A leucine on one of the target's helices lay where a loop and a helix of the binder came together. The target was a lantibiotic ABC transporter ATP-binding protein from Eubacteriales, and its partner was a 65-residue minibinder. All structures and binding effects described here were computed, not measured.

Target sequence: MSSVLTANKVTKTFKQKKALDEVSMDIKKGDIYGLIGKNGAGKTTLIRIICGLAAPTGGDIKLFDSSDLVSARKEIGTVIESPAFYPNMTAKQNLMAQCKLMGVKNTKCIPKILHMVGLEGTDKKKAKNFSLGMKQRLAIALSLVGEPKFLVLDEPTNGLDPEGIKEIRELILTLNEKYEITVLISSHILSELSKIATRYGILHQGKLLEEFTEEDLWKKCSENQNGELDLESYFLQVIGGNRQ

Starting binder sequence: MTIDEKSLKFRIRFFENGVHLQRPLSPMAVELLEKILERKKGNPSDPFGILEELVKALEEEEKKQ

Co-folded model of the target and the binder:
Amino acid sequence: MSSVLTANKVTKTFKQKKALDEVSMDIKKGDIYGLIGKNGAGKTTLIRIICGLAAPTGGDIKLFDSSDLVSARKEIGTVIESPAFYPNMTAKQNLMAQCKLMGVKNTKCIPKILHMVGLEGTDKKKAKNFSLGMKQRLAIALSLVGEPKFLVLDEPTNGLDPEGIKEIRELILTLNEKYEITVLISSHILSELSKIATRYGILHQGKLLEEFTEEDLWKKCSENQNGELDLESYFLQVIGGNRQ
Amino acid sequence: MTIDEKSLKFRIRFFENGVHLQRPLSPMAVELLEKILERKKGNPSDPFGILEELVKALEEEEKKQ
Repeated sequence: MSSVLTANKVTKTFKQKKALDEVSMDIKKGDIYGLIGKNGAGKTTLIRIICGLAAPTGGDIKLFDSSDLVSARKEIGTVIESPAFYPNMTAKQNLMAQCKLMGVKNTKCIPKILHMVGLEGTDKKKAKNFSLGMKQRLAIALSLVGEPKFLVLDEPTNGLDPEGIKEIRELILTLNEKYEITVLISSHILSELSKIATRYGILHQGKLLEEFTEEDLWKKCSENQNGELDLESYFLQVIGGNRQ
Repeated sequence: MTIDEKSLKFRIRFFENGVHLQRPLSPMAVELLEKILERKKGNPSDPFGILEELVKALEEEEKKQ
């Protein structure tokens, strides 16, 4: 499969600290890539570099097997940190504003996107009155304008109740399986990530300690436990081994 | 400074003020945003207000076409 992201020894140093230390990783077309790590492991820094919000101190990336990052990033939709939306606008108005900002003239995408994220029934409701889960769905909707091929989601279920987490998980699956969008997702809710991810990267203290497929995970859990698959226990084992 | 460099600079600036512009701005959006920010010299930052003004300016440019 062709690569959507190739990172080669990506390093990011802030004055006194390496936030990323020679991170190499590969995301293939069609993946749901689960980036696993504790807060402070470097997940957001790595995502910012992928999206162009920060420059690496060392190493490089390719997007869609190209070093022309300006062009490639036009194919990337992102949801980073708190959901970004226009609180005094409806979902449709938010999407229209996004089209204007990007220079997308054909707005036939708007009803399709509203359907994809399950917001078609909100015609008159302003976004400020959305539930947190609806606000997160709107943020994802905004990232879909322009028909991106790669979607980068930083902790997309953070702060949601169990029903909201399930709804976002199912949305991500739909975007990936039905609409063929490659997805990078960071999460600390490992039981939810294990339900959808096809490939994993374990990031700890700025280093990508392991990268493996869903199939490989079954082998790894058998090596570490004589029972049920437990991604969280495996994760703790991997990062605990580096404490020595 | 190229249009793409200005777009990135604005995205970083908005991000630092709590507003994530999830995609690059169009060339027209960059030009209009520069004009809006120049007019607000010395005023406190209001990133959502600036974006609403930008969208209205883009809509007005469309009507002229």

That leucine was target Leu101. The binder's third helix ran across it and over target Tyr86 and Lys100. The loop after the binder's first helix stretched from target Thr78 to Leu101, while the first helix itself rested on target Gly52, Leu53 and Val70.

The Ile12→Arg variant was predicted to bind the target more tightly than the starting design. In the first helix, isoleucine had simply leaned on target Leu53. Arginine kept that contact and added a hydrogen bond to the backbone of target Gly52, which probably outweighed the cost of approaching the positive target Arg73. This variant became the running best.

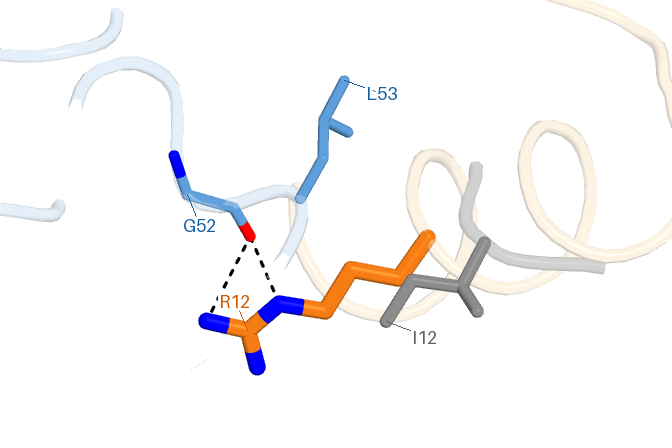
Ile12→Arg, with the old side chain in gray, the new one in orange, and target Gly52 and Leu53 in blue. Here and below, any dashes link polar atoms that lie close in one sampled model; the text counts only contacts that most of the models share.

Under Val55→Ile, computed affinity held about steady. This third-helix valine touched target Ala97 and Leu101, and isoleucine, one carbon larger, also reached target Tyr86. The patch seemed to accept either branched side chain, and Val55 stayed.

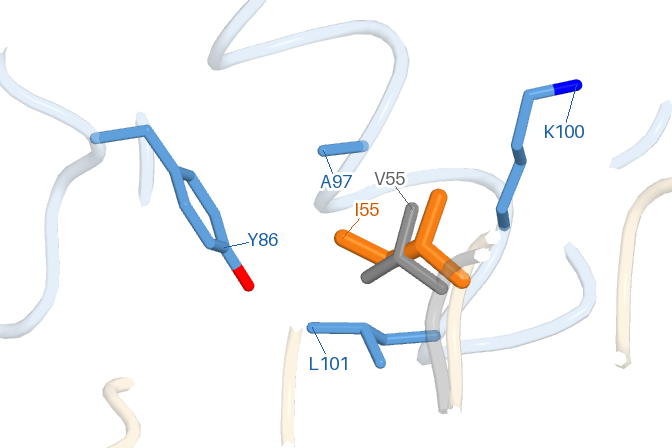
Val55→Ile beside target Tyr86, Ala97, Lys100 and Leu101.

After Leu8→Val and Ala29→Leu, the binder was expected to bind far more loosely. In the first helix, the shorter Val8 met target Val70 instead of Gly52. In the second, Leu29 pressed against target Leu101, which alanine had only grazed, and binder Leu58 lost its hold on that residue. Either the shortening or the crowding could have been responsible, and neither mutation was kept.

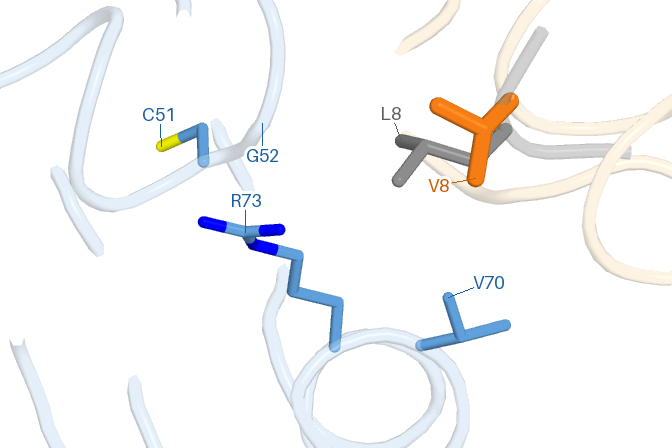
Leu8→Val near target Cys51, Gly52, Val70 and Arg73.

Phe15→Trp and Gln65→Glu were modelled together and appeared to leave binding essentially unaffected. The larger ring in the first helix still covered target Arg48, Leu53 and Glu81 but no longer met Ile80. At the binder's tail, both glutamine and glutamate merely brushed target Lys105, with no salt bridge forming. The running best was unchanged.

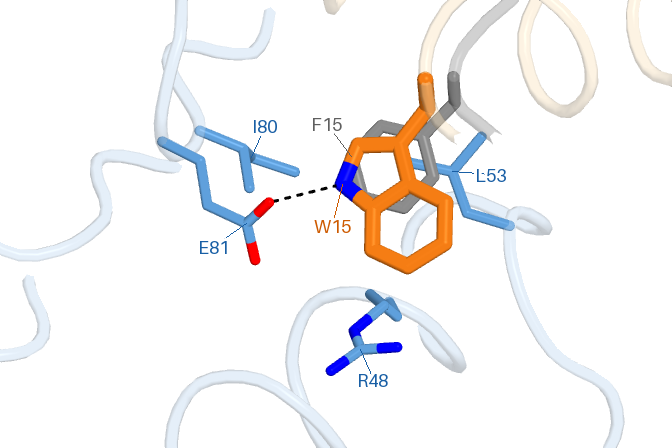
Phe15→Trp among target Arg48, Leu53, Ile80 and Glu81.

Glu52→Thr and Leu58→Trp, both in the third helix, lowered predicted affinity sharply. Threonine scarcely reached target Tyr86, against which glutamate had rested. Tryptophan lay on target Lys100 instead of Leu101, suggesting that its broad ring could not fit where leucine had. The two effects could not be separated, and the pair was dropped.

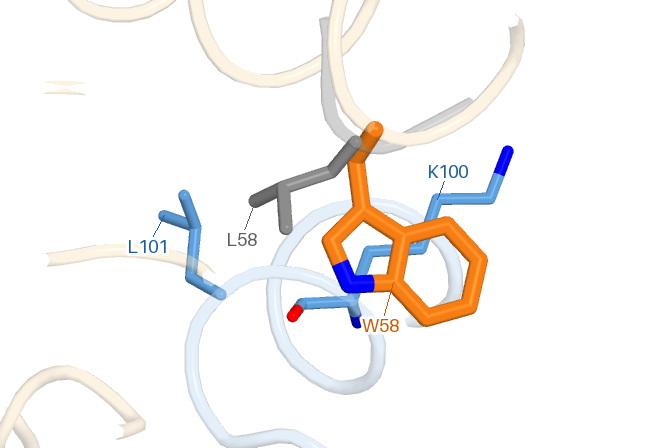
Leu58→Trp with target Lys100 and Leu101.

The Arg11→Tyr variant was expected to bind much less tightly than the running best. This first-helix arginine had made only glancing contact with target Leu53, Arg73 and Thr78. Tyrosine settled on Leu53, but binder Arg23 lost target Gln98 and binder Phe48 lost target Phe85. These modest shifts did not readily explain so large a penalty. Arg11 was retained.

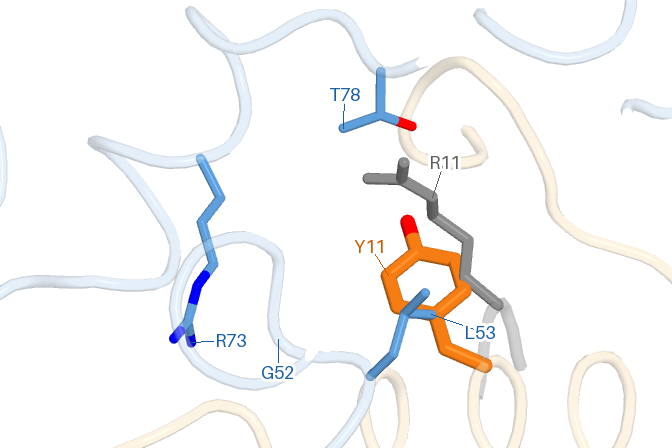
Arg11→Tyr near target Gly52, Leu53, Arg73 and Thr78.

Under the loop mutations His20→Leu and Leu25→Ile, modelled affinity went down. Histidine had formed hydrogen bonds to target Thr78 and the backbone of Ile80. Leucine's side chain could form neither, although its main chain gained a bond to target Ser82. Since position 25 touched target Leu101 either way, lost polarity at position 20 was a plausible, unproven cause. Both mutations were set aside.

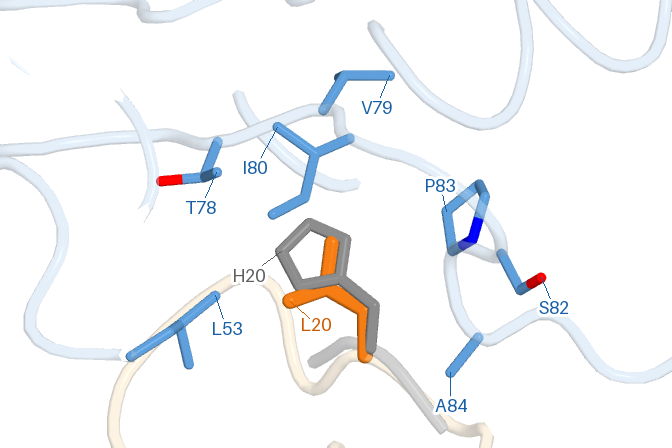
His20→Leu alongside target Thr78, Val79, Ile80, Ser82, Pro83 and Ala84.

After Glu60→Lys, the binder was predicted to bind much as before. Neither residue at this third-helix position made lasting contact with the target, presumably why reversing the charge mattered so little. A hydrogen bond appeared between binder Arg11 and target Thr78 without evident benefit, and Glu60 remained.

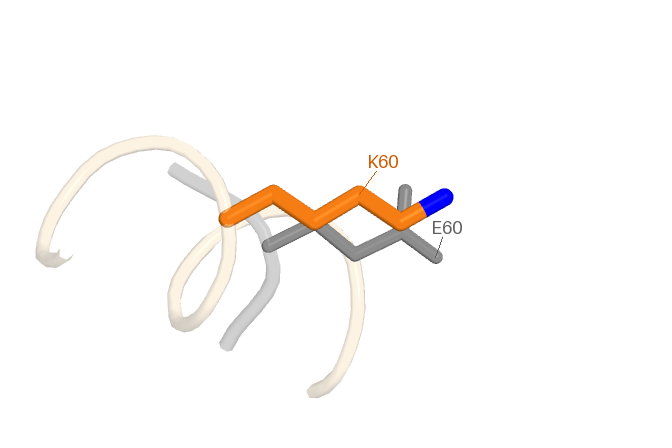
Glu60→Lys, with no target residue near enough to be drawn.

When Arg23→Pro was modelled, it appeared to leave binding about the same. This loop arginine had donated hydrogen bonds to the target backbone at Lys74, Ile76 and Val145, whereas proline hardly met the target. New bonds from binder Arg11 to target Cys51 and from binder Gln22 to target Thr78 may have compensated. Arg23 stayed, but a well-connected residue was evidently not always an essential one.

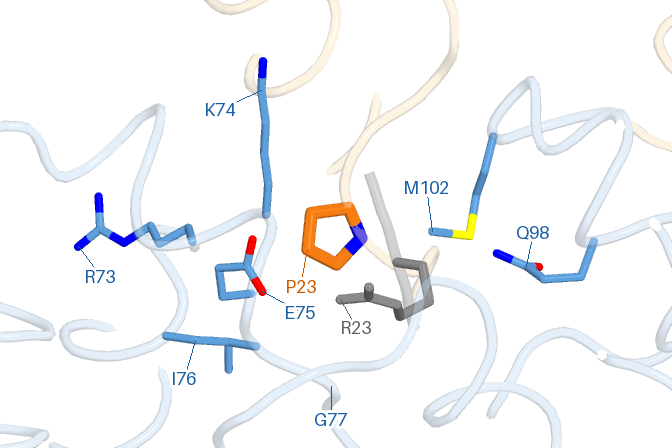
Arg23→Pro near target Arg73, Lys74, Ile76, Gln98 and Met102.

The effect of Ser7→Ile and His20→Asn was to raise predicted affinity. Asparagine gave up histidine's bond to target Thr78 but bonded to the target backbone at both Ile80 and Ser82, a role that suits a small amide. Thr78 found new partners in binder Arg11 and the main chain of binder Leu21. Position 7, in the first helix, had no stable target contact before or after, though its contribution could not be excluded. Both mutations entered the running best.

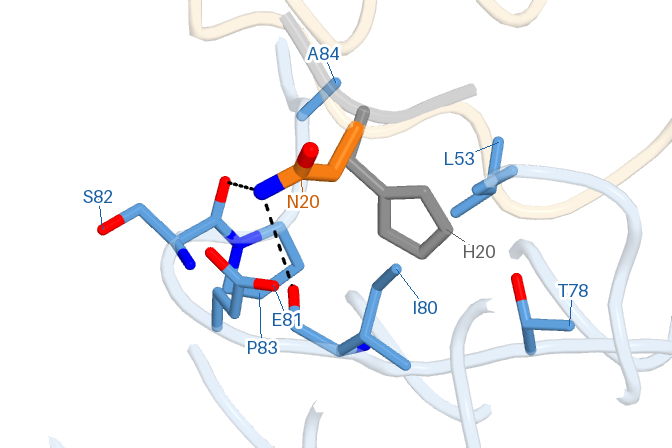
His20→Asn beside target Thr78, Ile80, Ser82 and Ala84.

The variant carrying Gln22→Glu and Leu51→Glu was computed to bind far less tightly than the running best. In the loop, Glu22 still bonded to target Thr78 but lost glutamine's contacts with Ala84, Leu142 and Ser143. In the third helix, Glu51 bonded to target Tyr86 but let go of Leu101. Removing water from a charged group is costly, which may have hurt at either position. The pair was discarded.

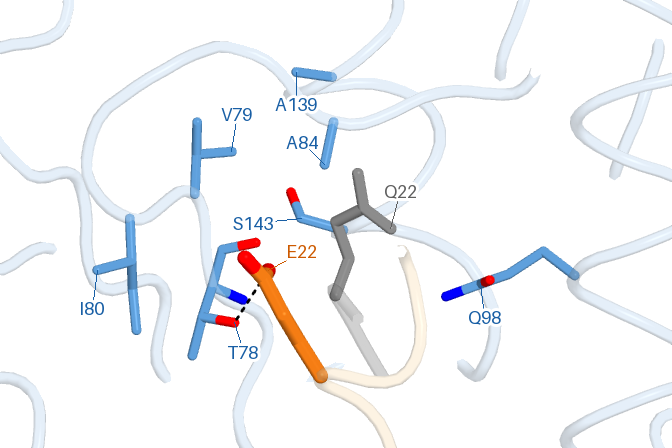
Gln22→Glu among target Thr78, Ala84, Gln98, Ala139 and Ser143.

Under Phe48→Ile, predicted affinity went up. This third-helix position kept its contact with target Ala84 and exchanged Phe85 for Tyr86. Binder Val19 also reached Ala84, and binder Asn20 now bonded to target Ser82 through its main chain. The smaller, branched side chain perhaps let helix and loop settle better against the target. Ile48 was carried forward.

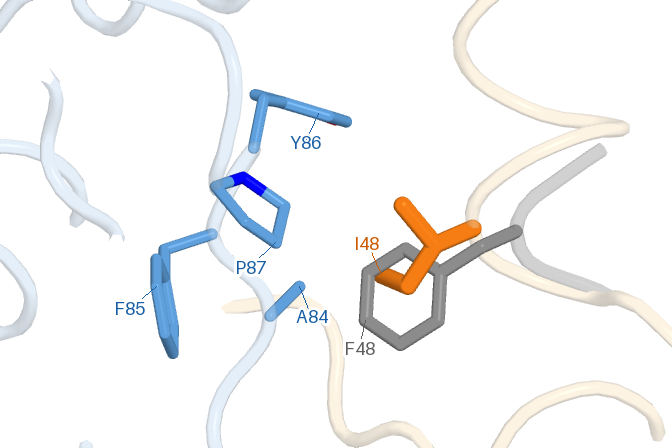
Phe48→Ile with target Ala84, Phe85, Tyr86 and Pro87.

After Pro44→Met, the binder was expected to bind tighter. Neither residue, in the loop before the third helix, engaged the target consistently, so the effect was probably indirect. Binder Leu51 regained a contact with target Leu101 that had lapsed with Ile48, and binder Asn20 bonded to the backbone of target Glu81. Releasing proline's backbone constraint may have allowed these adjustments. Met44 joined the running best.

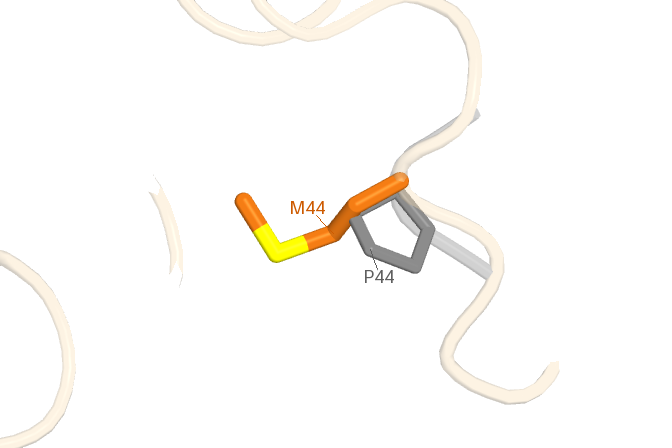
Pro44→Met, with no target residue within drawing range.

Modelled as a pair, Asp4→Phe and Phe15→Leu appeared to impair binding. Both lay in the first helix. Phe4 touched target Val70 and Lys74 but could not preserve aspartate's salt bridge to the lysine. Leu15 kept target Leu53 but fell short of Arg48, which the aromatic ring had reached. Either loss could have mattered, and the running best stood.

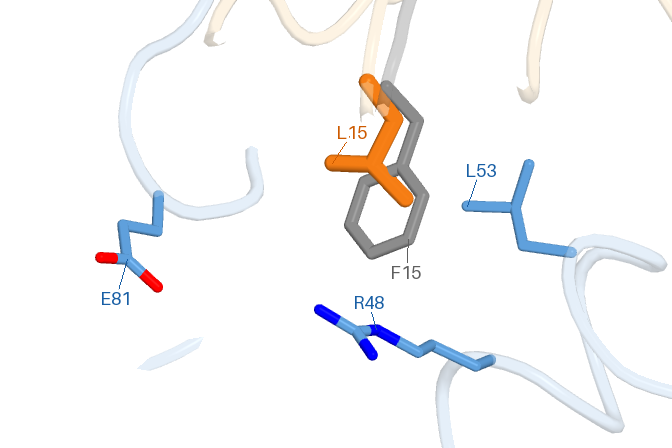
Phe15→Leu near target Arg48, Leu53 and Glu81.

Gly18→Met and Leu58→Phe together lowered computed affinity greatly. In the loop, glycine had only skimmed target Ser82, whereas methionine reached Phe85, and binder Gln22 lost some packing against target Thr78 and Ala84. In the third helix, Phe58 kept target Lys100 but lost Leu101, echoing the earlier tryptophan. A poorly fitting ring and the loss of glycine's flexibility were both reasonable explanations. Neither mutation was adopted.

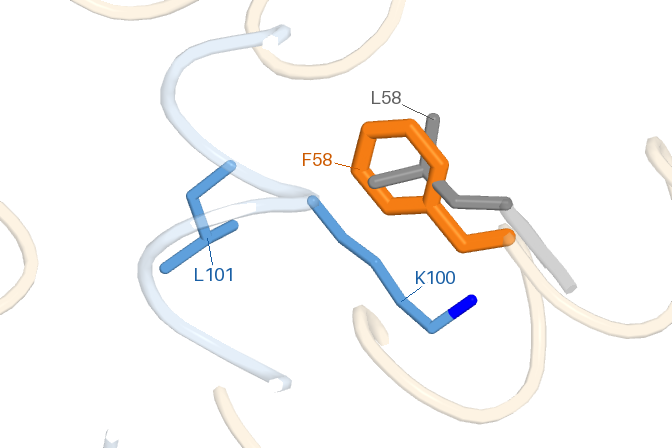
Leu58→Phe beside target Lys100 and Leu101.

The best design overall combined Ser7→Ile, Ile12→Arg, His20→Asn, Pro44→Met and Phe48→Ile, and it was predicted to bind far better than the start, with a confidently modelled interface.

Final binder sequence: MTIDEKILKFRRRFFENGVNLQRPLSPMAVELLEKILERKKGNMSDPIGILEELVKALEEEEKKQ

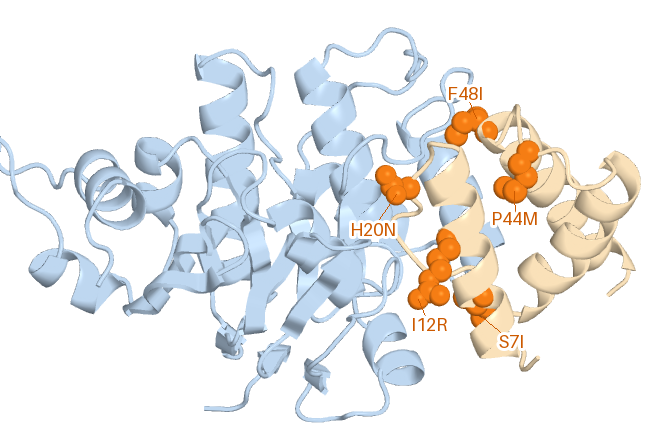
The whole final complex, with the target in pale blue, the binder in pale orange and the side chains that differ from the start as orange spheres.

Taken together, the predictions favored a binder that offered hydrogen bonds to the target's exposed backbone and moderately sized nonpolar side chains to the patch around target Leu101. In the first helix, that meant arginines at 11 and 12, bonding to target Cys51 and Gly52. Asp4 facing target Lys74, Leu8 and an aromatic ring at 15 also appeared useful, on the evidence of paired mutations only. In the loop, the favored design placed neutral amides at 20 and 22 along the target stretch from Thr78 to Ala84, while position 23 tolerated even proline.

In the third helix, the predictions favored isoleucine over phenylalanine at 48, leucines at 51 and 58, and either valine or isoleucine at 55, with methionine rather than proline at 44 in the preceding loop. The clearest mutation to avoid was tyrosine at 11. Aromatic rings at 58, glutamates at 22 and 51, leucine at 20 and added bulk at 18 or 29 all accompanied weaker predicted binding, although none was tested alone.